A glutamate on one strand of the target meets both the backbone and the side chains of the starting nanobody. That target is a Streptomycetaceae protein of the lipocalin / cytosolic fatty-acid binding protein family.

Target sequence: MASVVGRYEMTSSDDNYDAYLKAIDVGMIQRNLAGKAKPTEEISENGGRYTLKTLTALKNTEINFVLGEEFDEETFDNRKIRSTVTRDGAKLVHVQKYGENEALIVRTFTDTSMEVTYSAQDVISARTFRRI

Starting nanobody: QVQLVESGGGLVQPGRSLRLSCAASGYKRRIITMAWYRQAPGKQRELVASIKGNVYINYADSVKGRFTISRDNGKNTVYLQMNSLKPEDTAVYYCNVRSGTYWGQGTQVTVSS

In silico complex, binder last:
Amino acid sequence: MASVVGRYEMTSSDDNYDAYLKAIDVGMIQRNLAGKAKPTEEISENGGRYTLKTLTALKNTEINFVLGEEFDEETFDNRKIRSTVTRDGAKLVHVQKYGENEALIVRTFTDTSMEVTYSAQDVISARTFRRI
Amino acid sequence: QVQLVESGGGLVQPGRSLRLSCAASGYKRRIITMAWYRQAPGKQRELVASIKGNVYINYADSVKGRFTISRDNGKNTVYLQMNSLKPEDTAVYYCNVRSGTYWGQGTQVTVSS
């Protein structure tokens, strides 16, 4: 089973990422910045507590969580929301709840990659990261 | 205001089937997470099946291969097809949307000779 711990750099992003960000009510300025970013994600785990960092040239974010336990998340556009991350085999399943909106981020890991799908409303977007 | 309406429960003999449905109304956005839970007398409520988006589906081990969760996105409706019912499936079944945020009132399923 592939480990989730590691560093991952983005290698592809589909044409739907801006639409996904719009579906979760991200403003135009933040969408333009996010669309140009080439993030690196770092995942570490210690004693059952996970840290997921998203690193870009313009902004870094970090979330800390225990699987199955709801936590407070600050999004890259500075909203405070309630989130839960669970693990299903080689997948991390991240549900975000804010306002009347809901988003689902599924990270699927292999020995060489992390494939991420982002879902909100009727929009699905995908990005691929390679393990480095 | 969000309302969940469950239907399809009843009394059936072992080995038979039931189909539960739950329609969500009053929710302005498309619902991403939908699930069925059940609670037998004297027991804690447990997850039976969940569907996140249209593709991520999870089942309790005790129902795998017998139950199927599905949804109709145009109606914000979630279904549970329950085949090969056993007496241990007897419980009140609850619809849940938005990961624990909204709950239905429950529908009784009784599997008895």

Plausible as they may seem, all structures and binding effects here are computed, not measured. Numbering runs sequentially along each chain, without an antibody scheme. Mutations are always in the binder, and each step is compared with the working design, the best so far.

## Step 1: Two tyrosines

What happens with Tyr27Arg and Tyr56Lys? In CDR1, Tyr27 hydrogen-bonds to the target's Glu100 backbone; in CDR2, Tyr56 bonds to target Asp88 and lies against Val93.

The variant is a much poorer predicted binder, with no reliable placement on the target. Either mutation could be responsible.

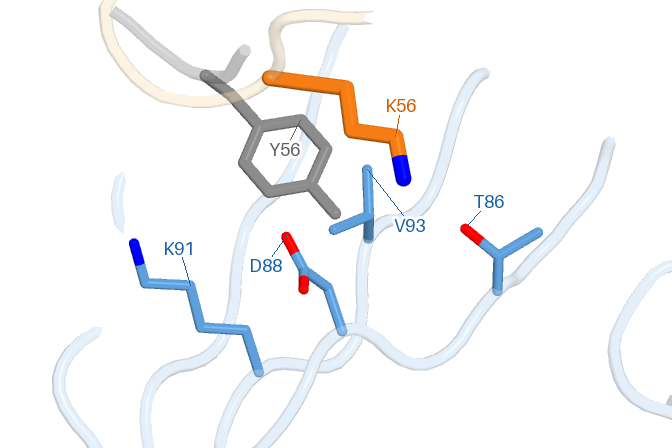
Tyr56Lys near target Asp88, Lys91 and Val93, with the old side chain gray, the new orange and target residues blue. In every panel, a dashed line is a polar contact in that particular model; a bond that most other predictions lack is treated as absent in the text.

## Step 2: A methyl group

Does Gly53Ala matter, where CDR2 only grazes the target's Leu104?

The mutation is predicted to be harmless, but no help. Alanine brushes target Leu104, Ser119 and Ile124, probably too lightly to count. Gly53 stays.

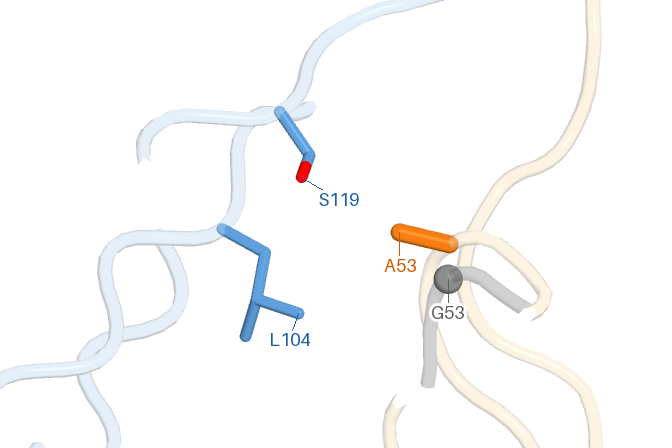
Gly53Ala beside target Leu104 and Ser119.

## Step 3: Positions 30 and 56

What about Arg30Lys with Tyr56Leu? Arg30 rests on target Gln121 and forms a salt bridge with Asp122, while Tyr56 meets target Asp88 and Val93.

The modelled interface improves, and both enter the working design. Lys30 preserves arginine's contacts; Leu56 gives up Asp88 and nestles against target Val93 and Val106. Leucine may suit those greasy valines, though its contribution is not isolated.

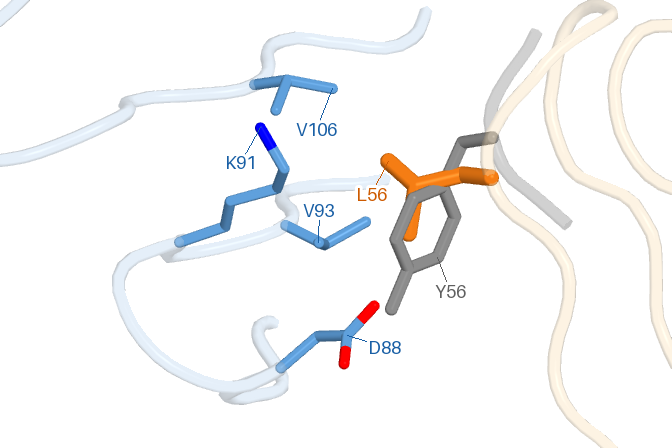
Tyr56Leu among target Asp88, Lys91, Val93 and Val106.

## Step 4: A ring at 55

Val55, in CDR2, has no lasting target contact. What does Val55Tyr do?

The predicted effect is neutral, so valine remains. Tyrosine hydrogen-bonds to target Thr117, perhaps gaining little over the water it displaces.

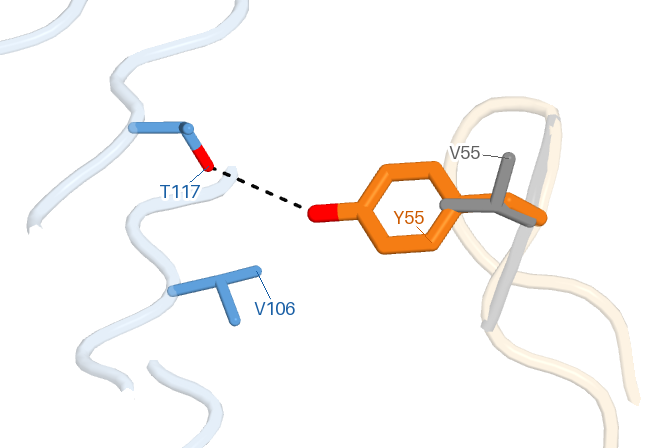
Val55Tyr near target Val106 and Thr117.

## Step 5: Two threonines

How do Thr33Ala and Thr101Ser fare? Thr33 touches target Val95 and bonds to Glu102 through backbone and side chain; Thr101, in CDR3, bonds to target Lys97.

The predicted effect is strongly negative, and no dependable pose emerges. Losing Thr33's hydroxyl is a plausible cause, but the serine may share the blame.

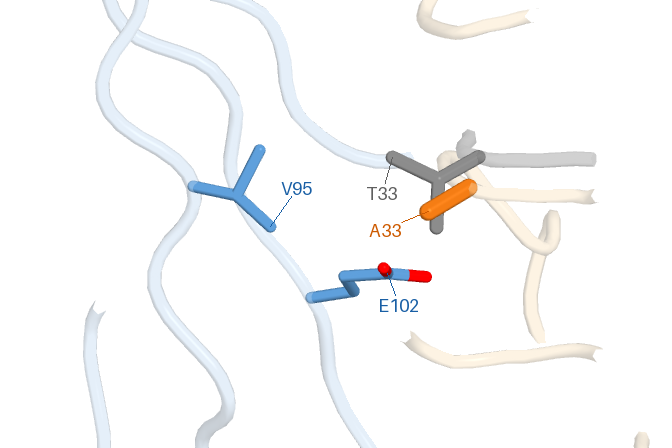
Thr33Ala beside target Val95 and Glu102.

## Step 6: Positions 52 and 98

What follows from Lys52Tyr and Arg98Asn? Lys52 lies across target Val93, Val95 and Leu104. Arg98 rests on target Lys97 and Glu102 and bonds to the backbone of Gly99 and Asn101.

The modelled interface deteriorates, and both are dropped. The binder shifts: Tyr52 meets target Glu102, Ala103 and Leu104, and Asn98 bonds to Lys97 and Glu102. Binder Lys30 loses its contacts, and Ile32 its backbone bond to Glu102. Asparagine may be too short to hold the target's loop.

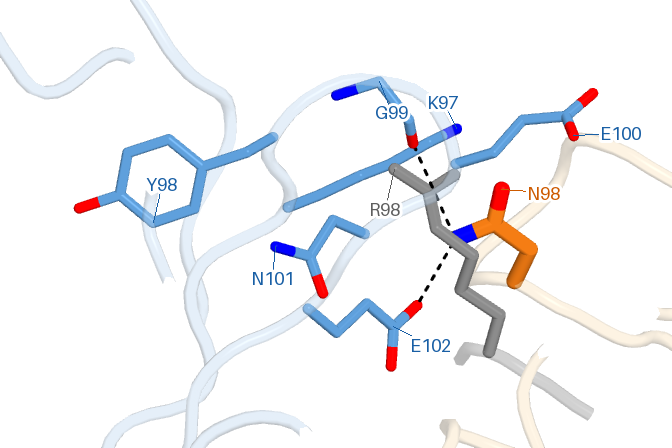
Arg98Asn beside the target stretch from Lys97 to Glu102.

## Step 7: One smaller, one larger

Consider Ile32Ala with Leu56Phe. Ile32 bonds through its backbone to target Glu102 and leans on Leu104; Leu56 covers target Val93 and Val106. What results?

This is a far poorer predicted binder, without a trustworthy pose. Alanine may leave a gap, or phenylalanine may fit badly.

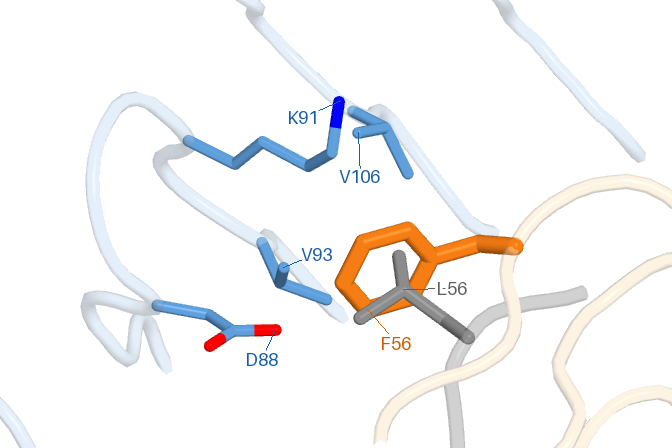
Leu56Phe among target Asp88, Lys91, Val93 and Val106.

## Step 8: Positions 52 and 99

What if Lys52Tyr comes with Ser99Asn? Lys52 spans target Val93, Val95 and Leu104, and Ser99's backbone bonds to target Lys97.

The pair is predicted to be helpful and is carried forward. Tyr52 covers the same hydrophobic patch, which plausibly suits a ring. Asn99 keeps the backbone bond, adds one to target Thr84 and touches Val95. Tyrosine's effect at 52 apparently depends on its companions.

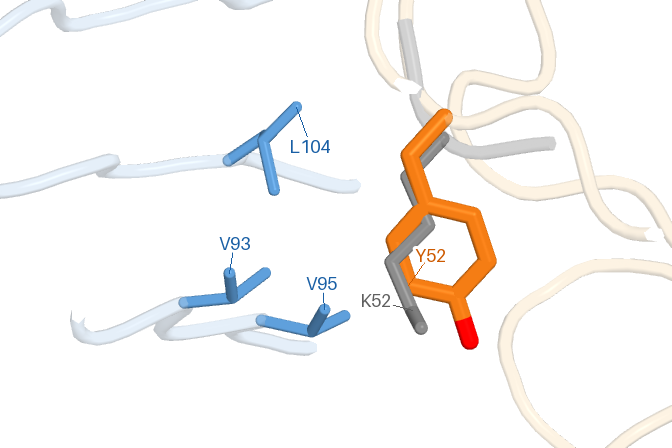
Lys52Tyr over target Val93, Val95 and Leu104.

## Step 9: Branched chains in CDR1

Do Tyr27Ile and Ile32Val change anything? Tyr27 bonds to the target's Glu100 backbone, and Ile32 engages target Glu102 and Leu104.

The modelled interface holds level, and neither is adopted. Ile27 merely skims Glu100, so that bond seems dispensable. Val32 retains isoleucine's contacts and touches target Ala120.

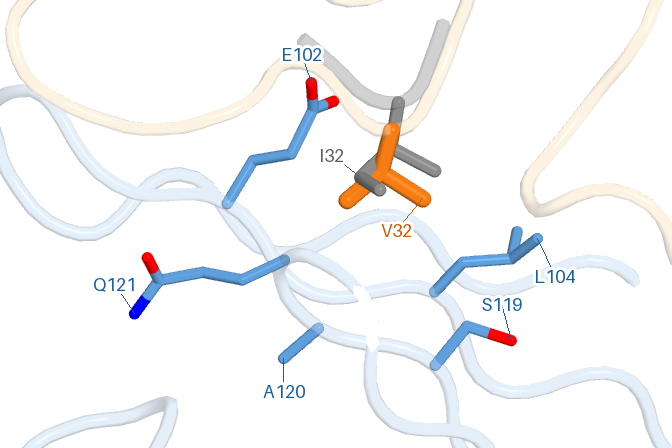
Ile32Val near target Glu102, Leu104 and Ala120.

## Step 10: Isoleucine at 55

With Val55 still lacking a steady partner, what does Val55Ile offer?

The predicted effect is negligible, and valine stays. Isoleucine only just reaches target Thr117 and Ser119, probably burying little surface.

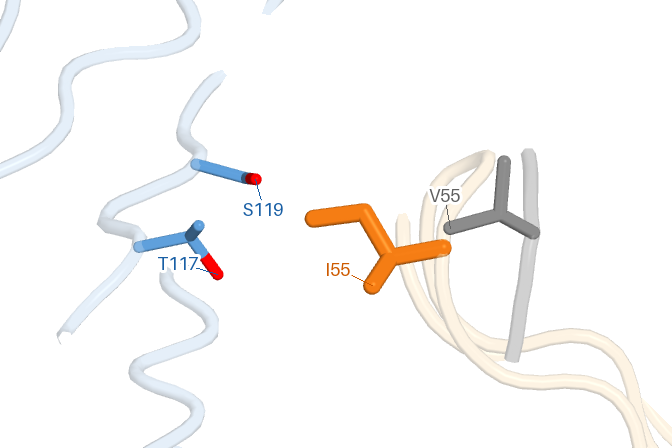
Val55Ile near target Thr117 and Ser119.

## Step 11: Tyrosine and proline

How about Leu56Tyr and Arg98Pro? Leu56 now sits against target Lys91 and Val93, while Arg98 holds the target's Lys97 to Glu102 stretch.

The pair is predicted to be very harmful, leaving the placement uncertain. The starting design accommodated Tyr56, so suspicion falls on proline, which restricts the backbone and cannot donate hydrogen bonds.

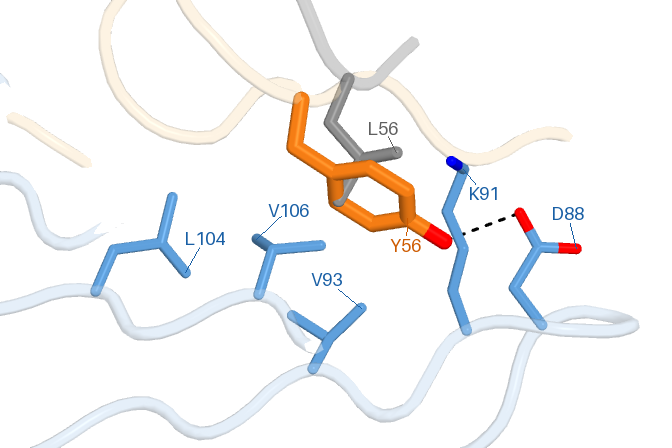
Leu56Tyr among target Asp88, Lys91, Val93, Leu104 and Val106.

## Step 12: An acid and an indole

What do Leu56Asp and Thr101Trp bring? Leu56 contacts target Lys91 and Val93; Thr101 bonds to target Lys97.

We get a poorer predicted binder and keep neither. Asp56 forms a salt bridge with Lys91 but sits near the target's negative Asp88. Trp101 bonds to target Glu70 and touches Arg82 and Lys97. Repulsion and lost hydrophobic packing may outweigh these gains.

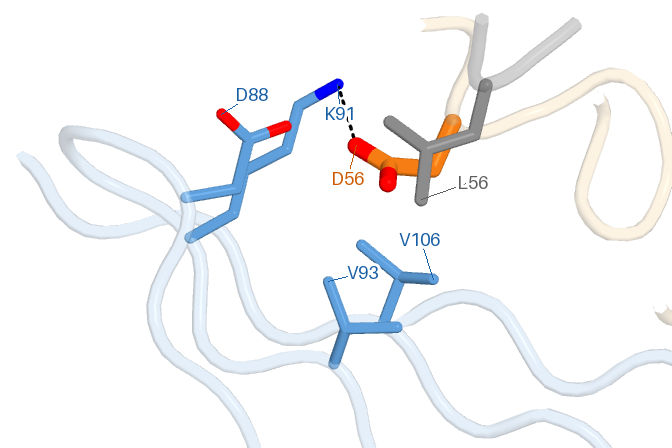
Leu56Asp among target Asp88, Lys91, Val93 and Val106.

## Step 13: Positions 55 and 98

What comes of Val55Tyr with Arg98His? Val55 has no firm contact; Arg98 meets target Lys97, Gly99, Asn101 and Glu102.

The predicted effect is positive, and both join the working design. His98 keeps those partners and adds packing and a backbone bond to target Glu100. Tyr55 lightly touches target Leu104, Val106, Thr117 and Ser119. Since Val55Tyr alone was neutral earlier, histidine is the likelier contributor, though the background has changed.

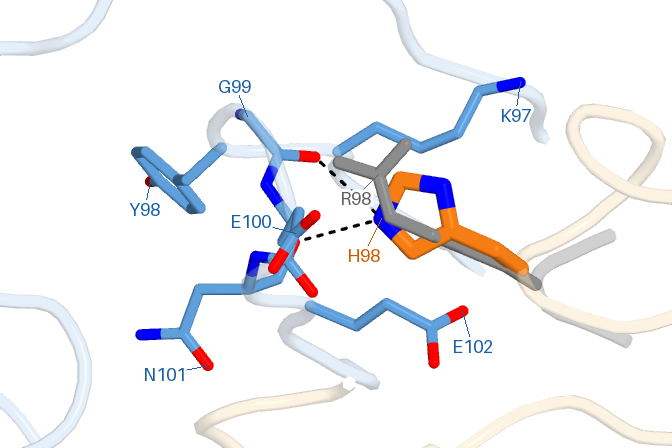
Arg98His beside the target stretch from Lys97 to Glu102.

## Step 14: Polar side chains

Now take Ile32Glu and Tyr52Asn. Ile32 lies against target Glu102, Leu104 and Ala120, and Tyr52 against Val93, Val95 and Leu104. How does the interface respond?

In the model it deteriorates sharply, with no credible pose. Both mutations remove hydrophobic cover, and Glu32 could repel Glu102.

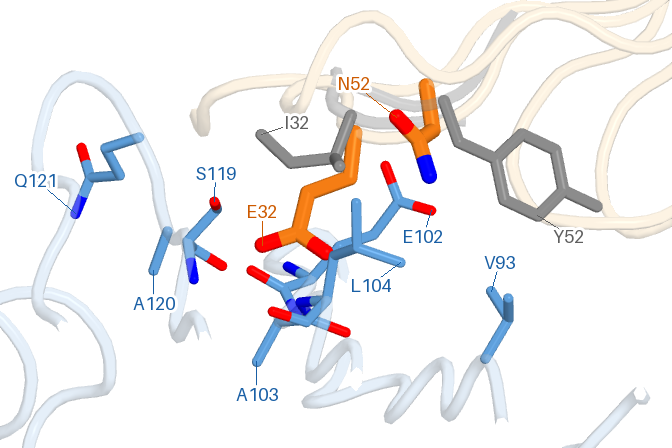
Ile32Glu and Tyr52Asn laid onto the earlier design's pose, near target Val93, Glu102, Leu104 and Ala120.

## Step 15: The CDR2 loop

Asn54 makes no persistent target contact. What should we expect from Asn54Gly?

The result is a better predicted binder, and we keep it. Glycine has no steady contact either, but binder Tyr55 now packs against target Ile124. Extra backbone freedom may let the loop settle.

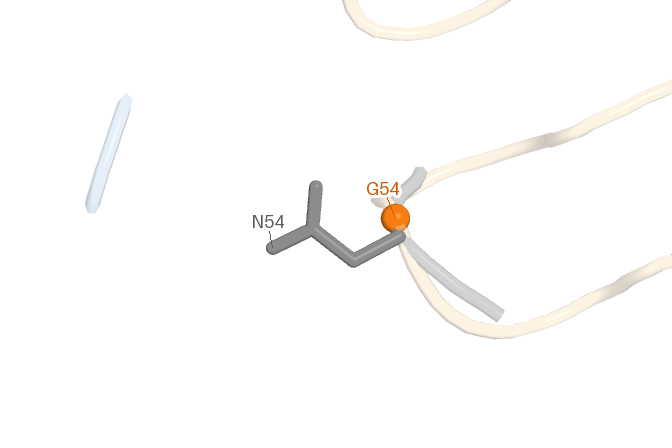
Asn54Gly, with no target residue close enough to draw.

## Step 16: Amide to acid

Asn58, in CDR2, hydrogen-bonds to target Asp88. What does Asn58Asp do?

The predicted effect is negative, so Asn58 stays. Aspartate sets like charges together, probably replacing attraction with repulsion. Binder Tyr55 also loses target Ser119 and Ile124, and Ile32 loses Leu104.

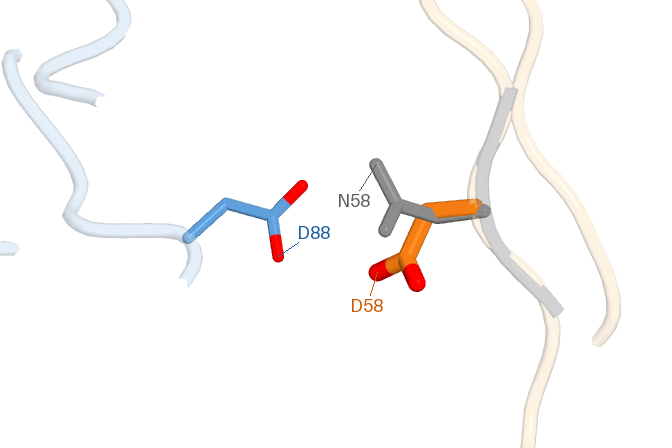
Asn58Asp beside target Asp88.

## What this target wants

The best design comes from step 15 and is a far better predicted binder than the start, with a confidently modelled interface. It carries Arg30Lys, Lys52Tyr, Asn54Gly, Val55Tyr, Tyr56Leu, Arg98His and Ser99Asn.

Final sequence: QVQLVESGGGLVQPGRSLRLSCAASGYKRKIITMAWYRQAPGKQRELVASIYGGYLINYADSVKGRFTISRDNGKNTVYLQMNSLKPEDTAVYYCNVHNGTYWGQGTQVTVSS

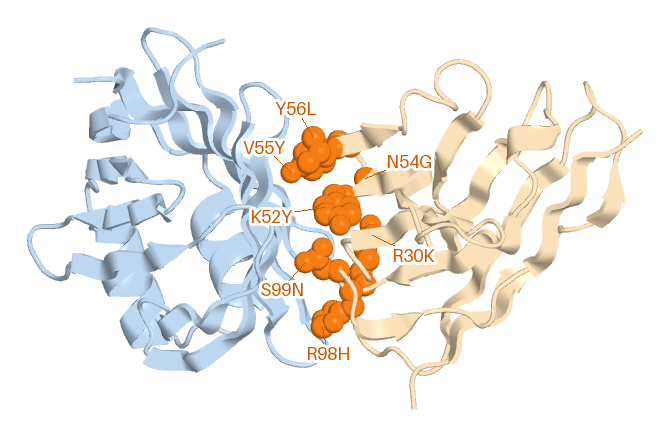
The final complex, target pale blue and binder pale orange, with side chains that differ from the start as orange spheres.

The predictions favor a branched hydrophobic residue at binder position 32 and threonine at 33, both bonded to target Glu102. Tyr52 and Leu56 cover the target's hydrophobic strand surface around Val93, Val95 and Leu104, while Gly54 seems to help Tyr55 reach Ile124.

Around this core, the models favor positive charges at 29 and 30 facing target Asp25 and Asp122, and a neutral hydrogen-bond donor at 58 facing Asp88. In CDR3, His98, Asn99 and Thr101 hold the target's Lys97, with His98 also bonding to the neighboring loop backbone.

They disfavor acids near target Asp88. With less certainty, since these mutations came in pairs, they also argue against alanine at 32 or 33, stripping hydrophobic cover from Leu104, and proline or asparagine at 98.